# Reading the interface between a minibinder and a bacterial phosphatase

The starting design is a 75-residue minibinder that rests its first two helices against a bacterial protein-tyrosine-phosphatase.

Target sequence: MIKILFVCHGNICRSPMAEFMMKKMVADSGISDRFEIASAAVSAEELGNPVYPPARRLLQSAGIDCSGKYARQMSKKDYAYFDYLICMDNSNMRNMQRICGGDPESKMYRLLDFTDSPGEVADPWYSGNFDATWHDLERGITALIDQLM

Starting binder sequence: LALVFRRMQAALRAGGLTPDEKARMFARFQTAYEYTRARLLRRLARAGGEERRAIQRDLREIDRQFRDIERLARA

Modelled complex:
């Protein structure tokens, strides 16, 4: 069992999209039993809020139900529990390390660093482009699974 | 496996890790290694020609990576 926490700023767009996309991808491949997958925020700004409507609609269009997911903030306990903490951008990385007191066990990664084209998953709240975010998440998650399986 | 290996190798070589931190890091790498190795062996069973040789090279490489992490974690 590999335990994965996806992390973004608010836990209403990028990280819940990644969580549910990966859950579907591992289920479609018959490997759900190899992974435990969750998501959280570095910020308290959206605590208790559901997945943001444009992100939810895109998940729904792909046949993915995210009802029951609400934003939560990560803590140092998550560092101990999860094997990999996978964030979206450099700001997420800095904040994860601040919350957890560093990364002594080398558990923290940016998602797209698993790909041949490293970089950041842009925040669709600012860009407005949820389709671009979807494609970045899809290629990053594919590469992540490939490196861990 | 390559990114995870490079990060763990660098962390172990830098020093300053407690025995418990090393053990948890090694166990996490071992899990990924076992899954990758099993996948490569399943592909090898169906492969021929150049594909077979490529898989054999990959198996040798990940076996080497595992032994290196194991050695560093025990040092």
């Amino acid at each position: 069992m590999i335990k994965i926490l996806f992390v973004c700023h608010g836990n209403i767009c990028r990280s819940p999209m990644a969580e549910f996309m990966m859950k579907k991808m591992v289920a479609d491949s018959g490997i759900s039993d190899r992974f435990e997958i969750a998501s959280a925020a570095v910020s308290a700004e959206e605590l208790g809020n559901p997945v943001y409507p444009p992100a939810r609609r895109l998940l729904q269009s792909a046949g993915i139900d995210c009802s029951g997911k609400y934003a939560r903030q990560m803590s140092k306990k998550d560092y101990a529990y999860f094997d990999y903490l996978i964030c979206m951008d450099n700001s997420n990385m800095r904040n994860m390390q601040r919350i957890c007191g560093g990364d002594p066990e080398s558990k923290m990664y940016r998602l797209l660093d698993f790909t041949d084209s490293p970089g950041e998953v842009a925040d669709p709240w600012y860009s407005g482009n949820f389709d671009a975010t979807w494609h970045d998440l899809e290629r990053g998650i594919t590469a992540l699974i490939d490196q861990l399986m | 496996l390559a990114l995870v290996f490079r990060r763990m190798q660098a962390a172990l070589r830098a020093g300053g890790l407690t025995p418990d931190e090393k053990a948890r890091m090694f166990a996490r790498f071992q899990t990924a290694y076992e899954y990758t190795r099993a996948r490569l062996l399943r592909r090898l069973a169906r492969a021929g020609g150049e594909e077979r040789r490529a898989i054999q090279r990959d198996l040798r490489e990940i076996d080497r990576q595992f032994r290196d992490i194991e050695r560093l974690a025990r040092a």

At the binder's N-terminus, the backbone hydrogen-bonds to target Q147, while L3 and V4 lie against a patch formed by target Y84, Y109, D113 and F114. Binder R7 reaches from helix 1 to target D103. On helix 2, binder E21, R24, M25 and R28 gather around target E105, and binder A32, Y35 and R39 meet the surface where the two ends of the target chain come together.

However plausible they look, all structures and binding effects here are computed predictions, not measurements. Each mutant is built on the template, meaning the best design so far, and judged against it. Replacements always refer to binder positions.

## The two contact helices

Is R7E better than the template, worse, or tied?

Result: Worse, by prediction. Binder R7 forms a salt bridge with target D103, hydrogen-bonds to the backbone of target M108 and leans on target Y109. The mutant cannot be placed reliably, so its contacts are unknown. Glutamate would presumably face D103 with a like charge, and its side chain could not donate the hydrogen bond.

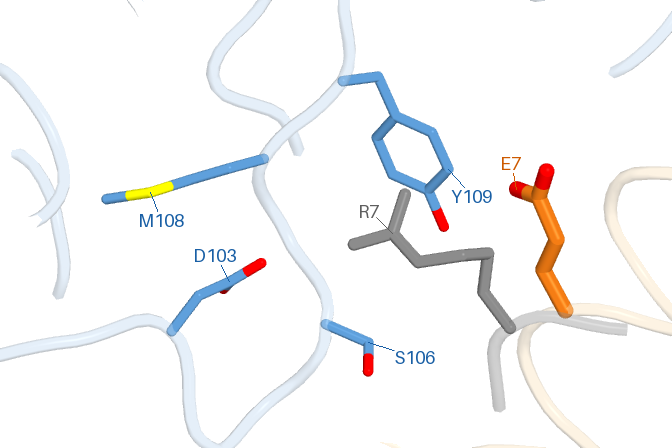
R7E is laid onto the earlier design's pose, with the old side chain gray, the new one orange, and target D103, S106, M108 and Y109 blue. Only one of the repeated predictions is pictured each time, with dashes for its possible hydrogen bonds; the description keeps to bonds found in a majority of the models.

Is it true that Y35L leaves binding unaffected?

Result: No, predicted binding rises sharply, and this mutant becomes the template. Leucine gives up tyrosine's hydrogen bond to the backbone of target M1 but still touches target I2, R34 and M149. Elsewhere, binder L17 meets target P104, and binder E21 comes close to the like charge of target E105. The smaller side chain may let the helix settle differently, though the contacts do not explain so large a gain.

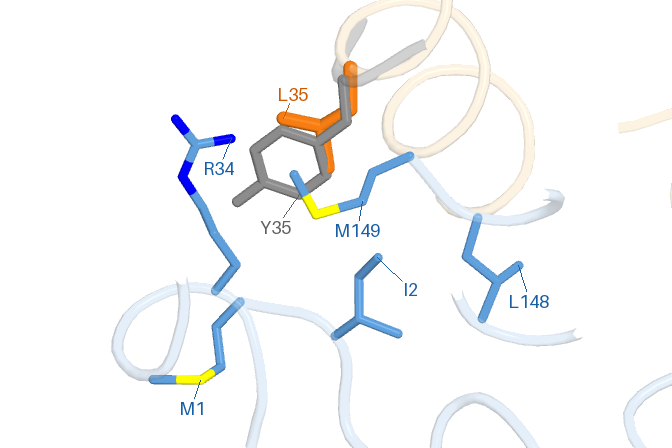
Y35L is shown with target M1, I2, R34, L148 and M149.

## The target's D103–K107 loop and its neighbors

Would dropping E21Q from a test panel mean missing a better binder?

Result: Yes, it is predicted to bind better, and it joins Y35L in the template. Glutamine rests against target E105 as glutamate does, but carries no charge. Relief of repulsion between the two acids is the likely benefit, even though binder R28 loses contact with target K107.

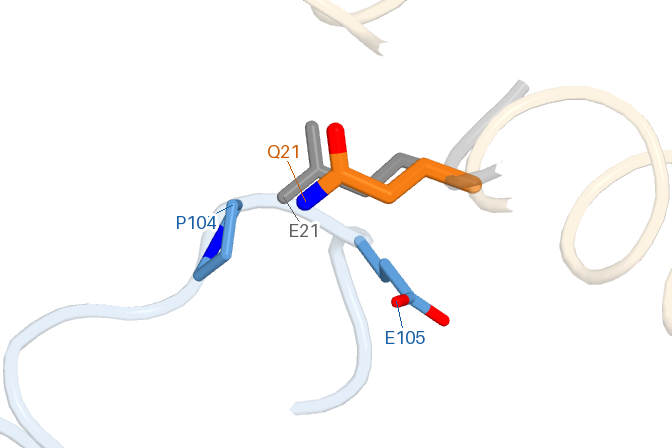
E21Q is shown beside target P104 and E105.

Should I expect R28W to boost binding?

Result: No, expect a steep decline. Binder R28 lies against target D83 and Y84 and hydrogen-bonds to the backbone of target E105 and S106. No trustworthy pose emerges for the mutant. A rigid indole probably cannot reproduce arginine's reach or its spread of hydrogen-bond donors.

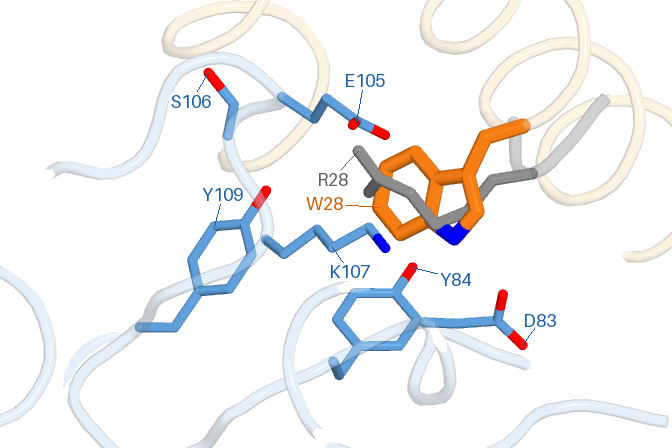
R28W is shown with target D83, Y84, E105, S106, K107 and Y109.

Can I order M25K without worrying about losing binding?

Result: No, predicted binding drops heavily. Binder M25 sits against target E105, and with lysine there the binder's placement becomes uncertain. Although a positive charge might seem to suit an acidic neighbor, this position probably needs nonpolar packing, and partly burying a charge is costly.

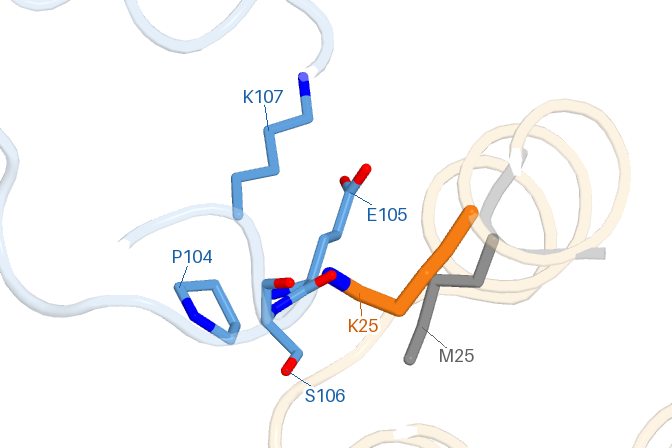
M25K is laid onto the earlier design's pose near target P104, E105, S106 and K107.

Does L1Y+R7Y weaken binding?

Result: Yes, greatly, in the model. Binder Y1 keeps the backbone hydrogen bonds to target Q147. Binder Y7 still touches target Y109 but lacks the salt bridge to target D103 and the bond to target M108, and binder A32 parts from target L148. Losing arginine's polar contacts is a plausible cause, but neither replacement is tested alone.

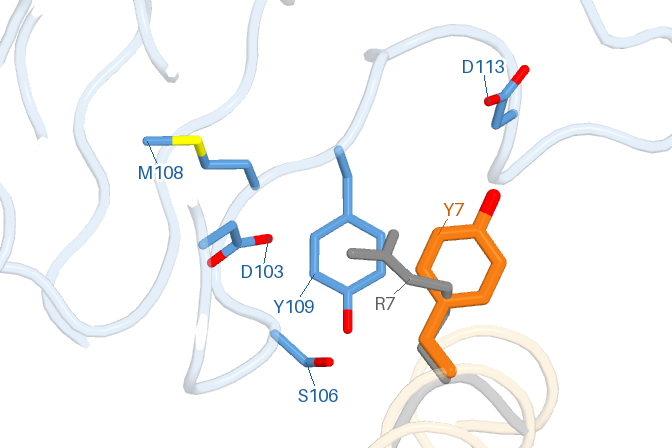
R7Y is shown with target D103, S106, M108, Y109 and D113.

Which tag fits M25R: better, worse or tie?

Result: Worse, by a wide predicted margin. The template's methionine contacts target E105, whereas the arginine mutant has no dependable pose. Both long, positive side chains fare badly here, which supports the inference that a nearby acid does not make this a good place for a charge.

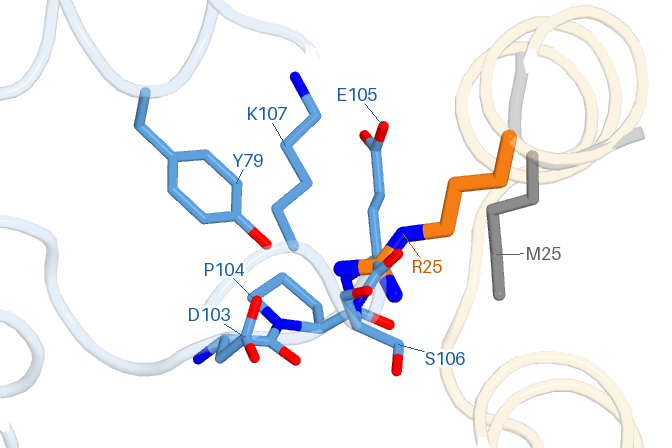
M25R is laid onto the earlier design's pose among target Y79 and D103 through K107.

Is binding indifferent to A11L?

Result: No, computed binding falls a long way. Binder A11 only grazes target S106, while leucine presses against target P104, E105 and S106. More contact need not mean a better fit: the small alanine may leave room that this target loop needs.

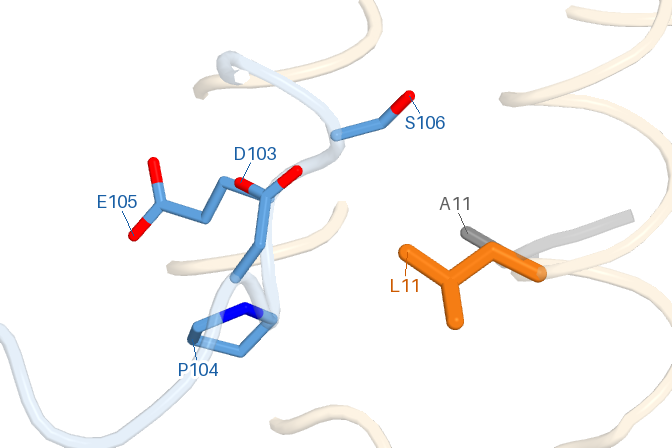
A11L is shown with target D103, P104, E105 and S106.

If I leave Q21Y off the panel, do I miss a better binder?

Result: No, predicted binding declines. Tyrosine keeps glutamine's contact with target E105 and adds target P104. Binder R24 and R28 also gain packing against target E105 and K107, respectively. These additions do not explain the decline, though a ring may be too bulky for the loop to sit comfortably.

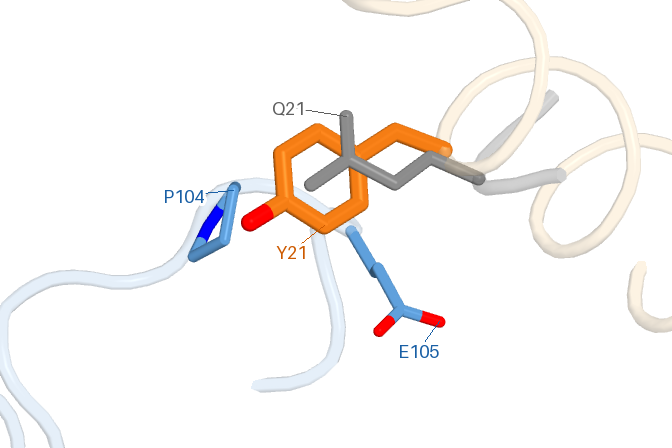
Q21Y is shown beside target P104 and E105.

Is a boost in binding likely from L3F?

Result: No, expect little change, so the template keeps leucine. Phenylalanine covers the same target residues, Y109, D113 and F114, and retains the backbone hydrogen bond to target Q147. Binder V4 gains its own backbone bond to Q147. This patch seems to accept either large hydrophobic side chain.

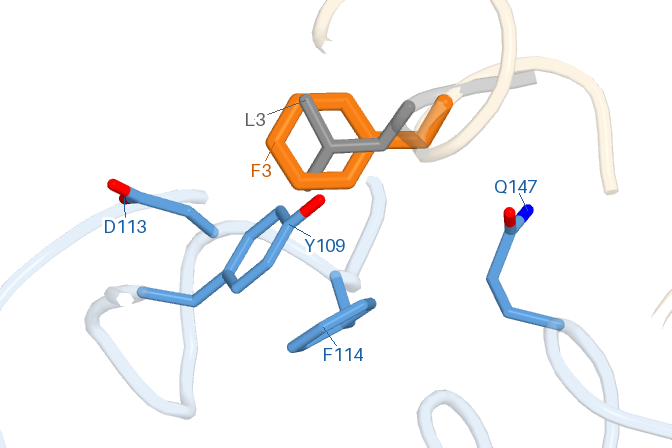
L3F is shown with target Y109, D113, F114 and Q147.

Can I make M25L and count on keeping binding?

Result: No, binding is predicted to drop. Methionine lies firmly against target E105, but leucine only brushes it, and binder V4 loses contact with target Y84. The penalty is smaller than with lysine or arginine, suggesting that nonpolar character helps but that methionine's longer, unbranched shape matters too.

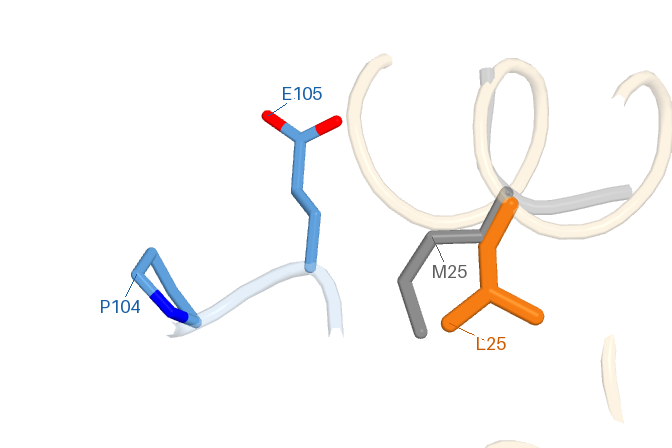
M25L is shown beside target P104 and E105.

Does Q21F weaken binding?

Result: Yes, the predicted loss is large. Like tyrosine, phenylalanine touches target P104 as well as E105, with the same added packing by binder R24 and R28. This time binder T31 also leaves target I2. Both rings may shift helix 2 unfavorably, and phenylalanine has no polar group to offer this acidic surface.

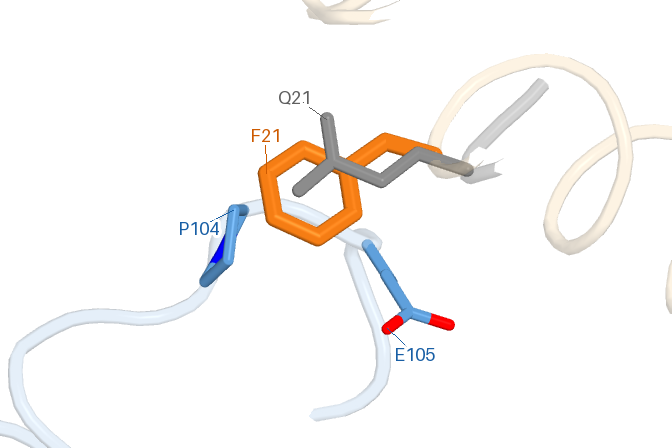
Q21F is shown beside target P104 and E105.

## Helix 1 and its flanking loops

Does L3V+L17F rate as better, worse or a tie?

Result: Much worse, as modelled. Binder V3 touches target F114 and Q147 and keeps its backbone hydrogen bond, but no longer reaches target Y109 or D113. Binder F17 settles against target P104, which leucine only skims, and binder R24 and R28 gain packing against target E105 and K107. The cost could come from lost coverage at position 3, added bulk at 17, or both.

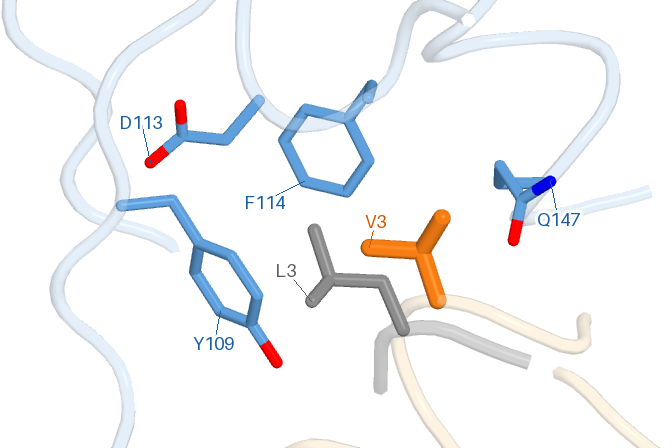
L3V is shown with target Y109, D113, F114 and Q147.

Would L1E+R7I leave binding as it is?

Result: No, predicted binding falls steeply. In the template, binder L1 holds target Q147 through its backbone, and binder R7 engages target D103, M108 and Y109. The mutant yields no reliable pose. Isoleucine cannot supply arginine's polar bonds, which fits the other losses involving position 7, but the new glutamate may contribute as well.

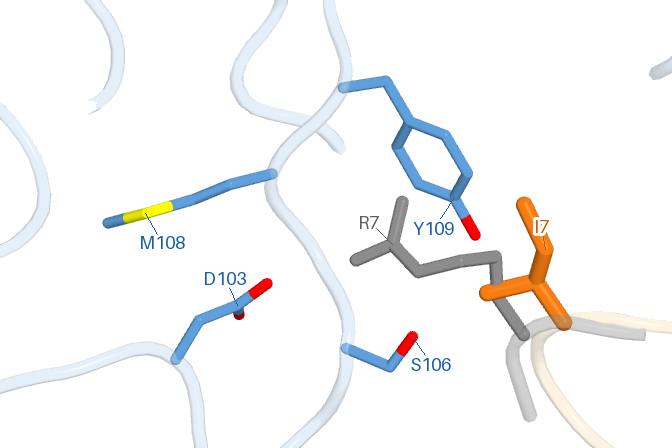
R7I is laid onto the earlier design's pose near target D103, S106, M108 and Y109.

## Helix 2 and the target's chain ends

Would skipping R42P mean passing over a better binder?

Result: No, it is predicted to bind about the same, and the template is unchanged. Neither residue makes lasting contact with the target. Binder R39 gains a salt bridge to target D146, while binder L1 loses a hydrogen bond to target Q147. Proline usually disturbs a helix, but this position may lie far enough past the interface to matter little.

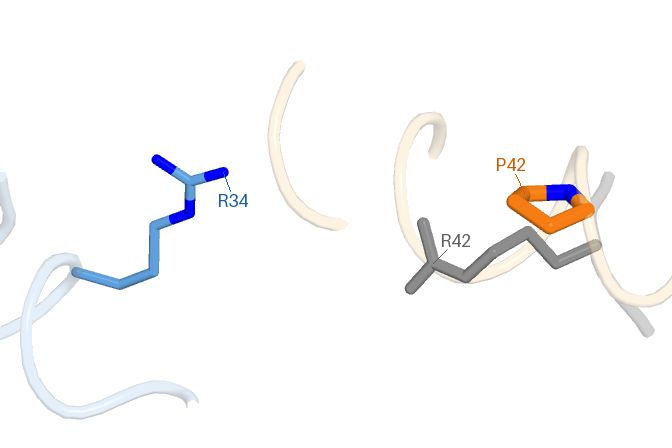
R42P is shown with target R34.

Should I expect stronger binding from L1H+L35W?

Result: No, expect a decline. Binder H1 loses the backbone hydrogen bonds to target Q147, although binder V4 gains one and adds packing against target Y109 and Q147. Binder W35 keeps target I2 and R34 but trades target M149 for M1. With both ends of the interface altered, the loss cannot be assigned to either replacement.

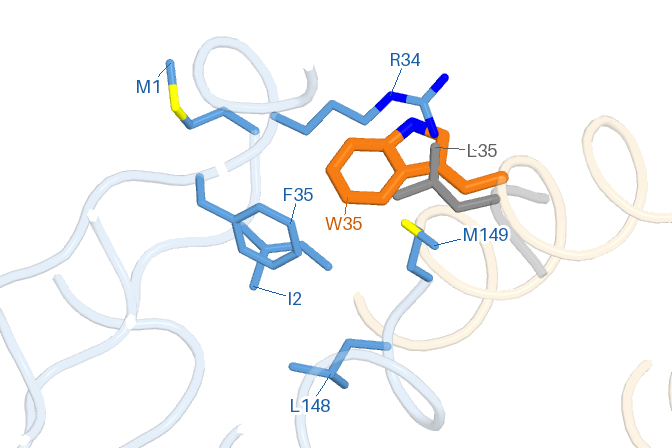
L35W is shown with target M1, I2, R34, F35, L148 and M149.

Can I order L35Y+T36K without giving up binding?

Result: Yes, binding is predicted to improve, and this mutant becomes the template. Binder Y35 keeps leucine's contacts, touches target M1 and restores the hydrogen bond to its backbone. Where T36 hardly reaches the target, K36 forms a salt bridge with target D146, hydrogen-bonds to its backbone and rests on target M149. Binder R39 also pairs with D146, and binder V4 gains packing and a backbone bond with target Q147.

Charge pairing near the target's C-terminus is an attractive explanation, since leucine outperforms tyrosine in the starting background. However, T36K is never tested alone, so the gain belongs to the pair.

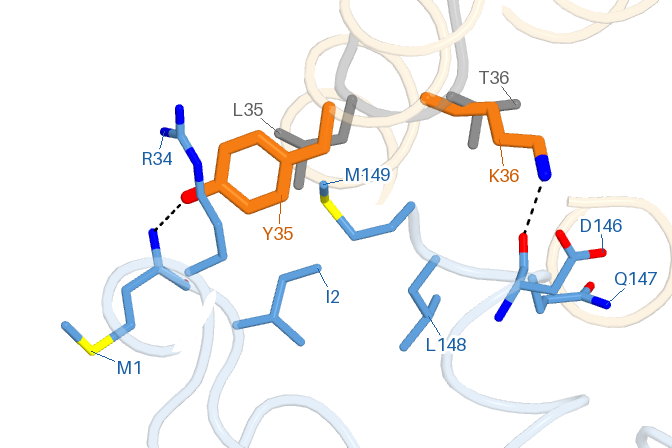
L35Y+T36K is shown with target M1, I2, R34 and D146 through M149.

Does F26L+Q30R weaken binding?

Result: No, predicted binding looks unaffected, and neither replacement is carried forward. Neither position makes persistent contact with the target, before or after. Binder R7 loses a hydrogen bond that it makes to target S106 in the template, with no evident cost.

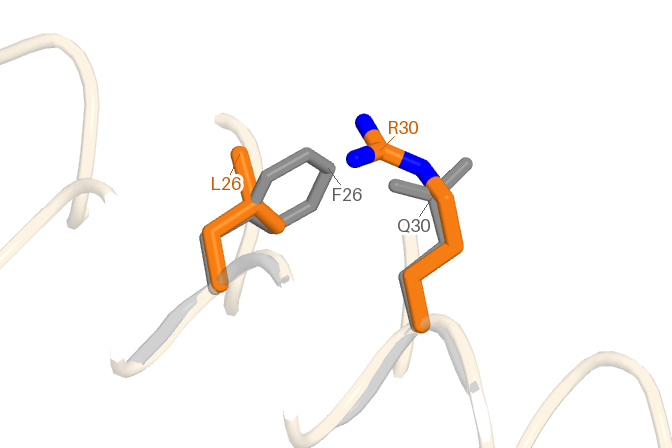
F26L+Q30R is shown with no target residue close enough to be drawn.

## The whole interface

The best design overall is the L35Y+T36K mutant. Because position 35 returns to tyrosine, it differs from the start only by E21Q+T36K. It is predicted to bind far better than the starting design, and its interface is modelled with confidence.

Final binder sequence: LALVFRRMQAALRAGGLTPDQKARMFARFQTAYEYKRARLLRRLARAGGEERRAIQRDLREIDRQFRDIERLARA

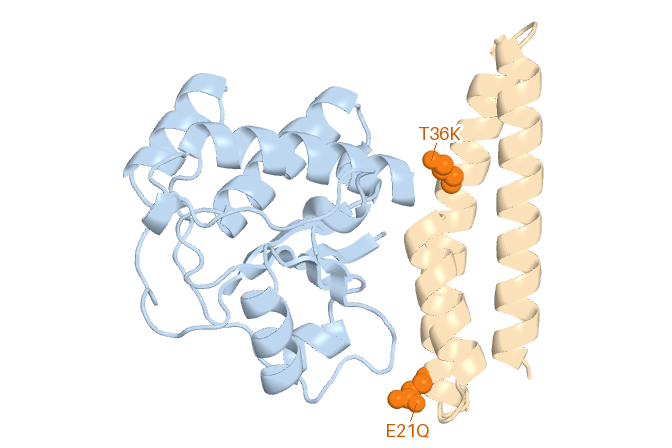
The final complex is shown with the target pale blue, the binder pale orange, and the side chains that differ from the start, Q21 and K36, as orange spheres.

On helix 1, the predictions favor an N-terminal backbone that can hydrogen-bond to target Q147 and a large hydrophobic residue at binder position 3, leucine or phenylalanine, over target Y109, D113 and F114. They also favor arginine at position 7, facing target D103, and a small residue at 11.

Around target E105, they favor neutral, polar glutamine at binder position 21, flexible methionine at 25, and arginine at 28 to bond with the loop's backbone. At the target's chain ends, the preferred combination is binder Y35 against target M1, I2, R34 and M149, with positive K36 and R39 beside target D146. Leucine also serves well at 35 when 36 is threonine. Binder positions 26, 30 and 42 tolerate the replacements tried but offer no predicted gain.

The predictions argue against replacing binder R7 or R28, enlarging position 11, placing an acid or an aromatic ring at 21, and putting a positive charge or a shorter, branched side chain at 25. Near the target's D103–K107 loop, matching shape and charge appears to count for more than adding contact.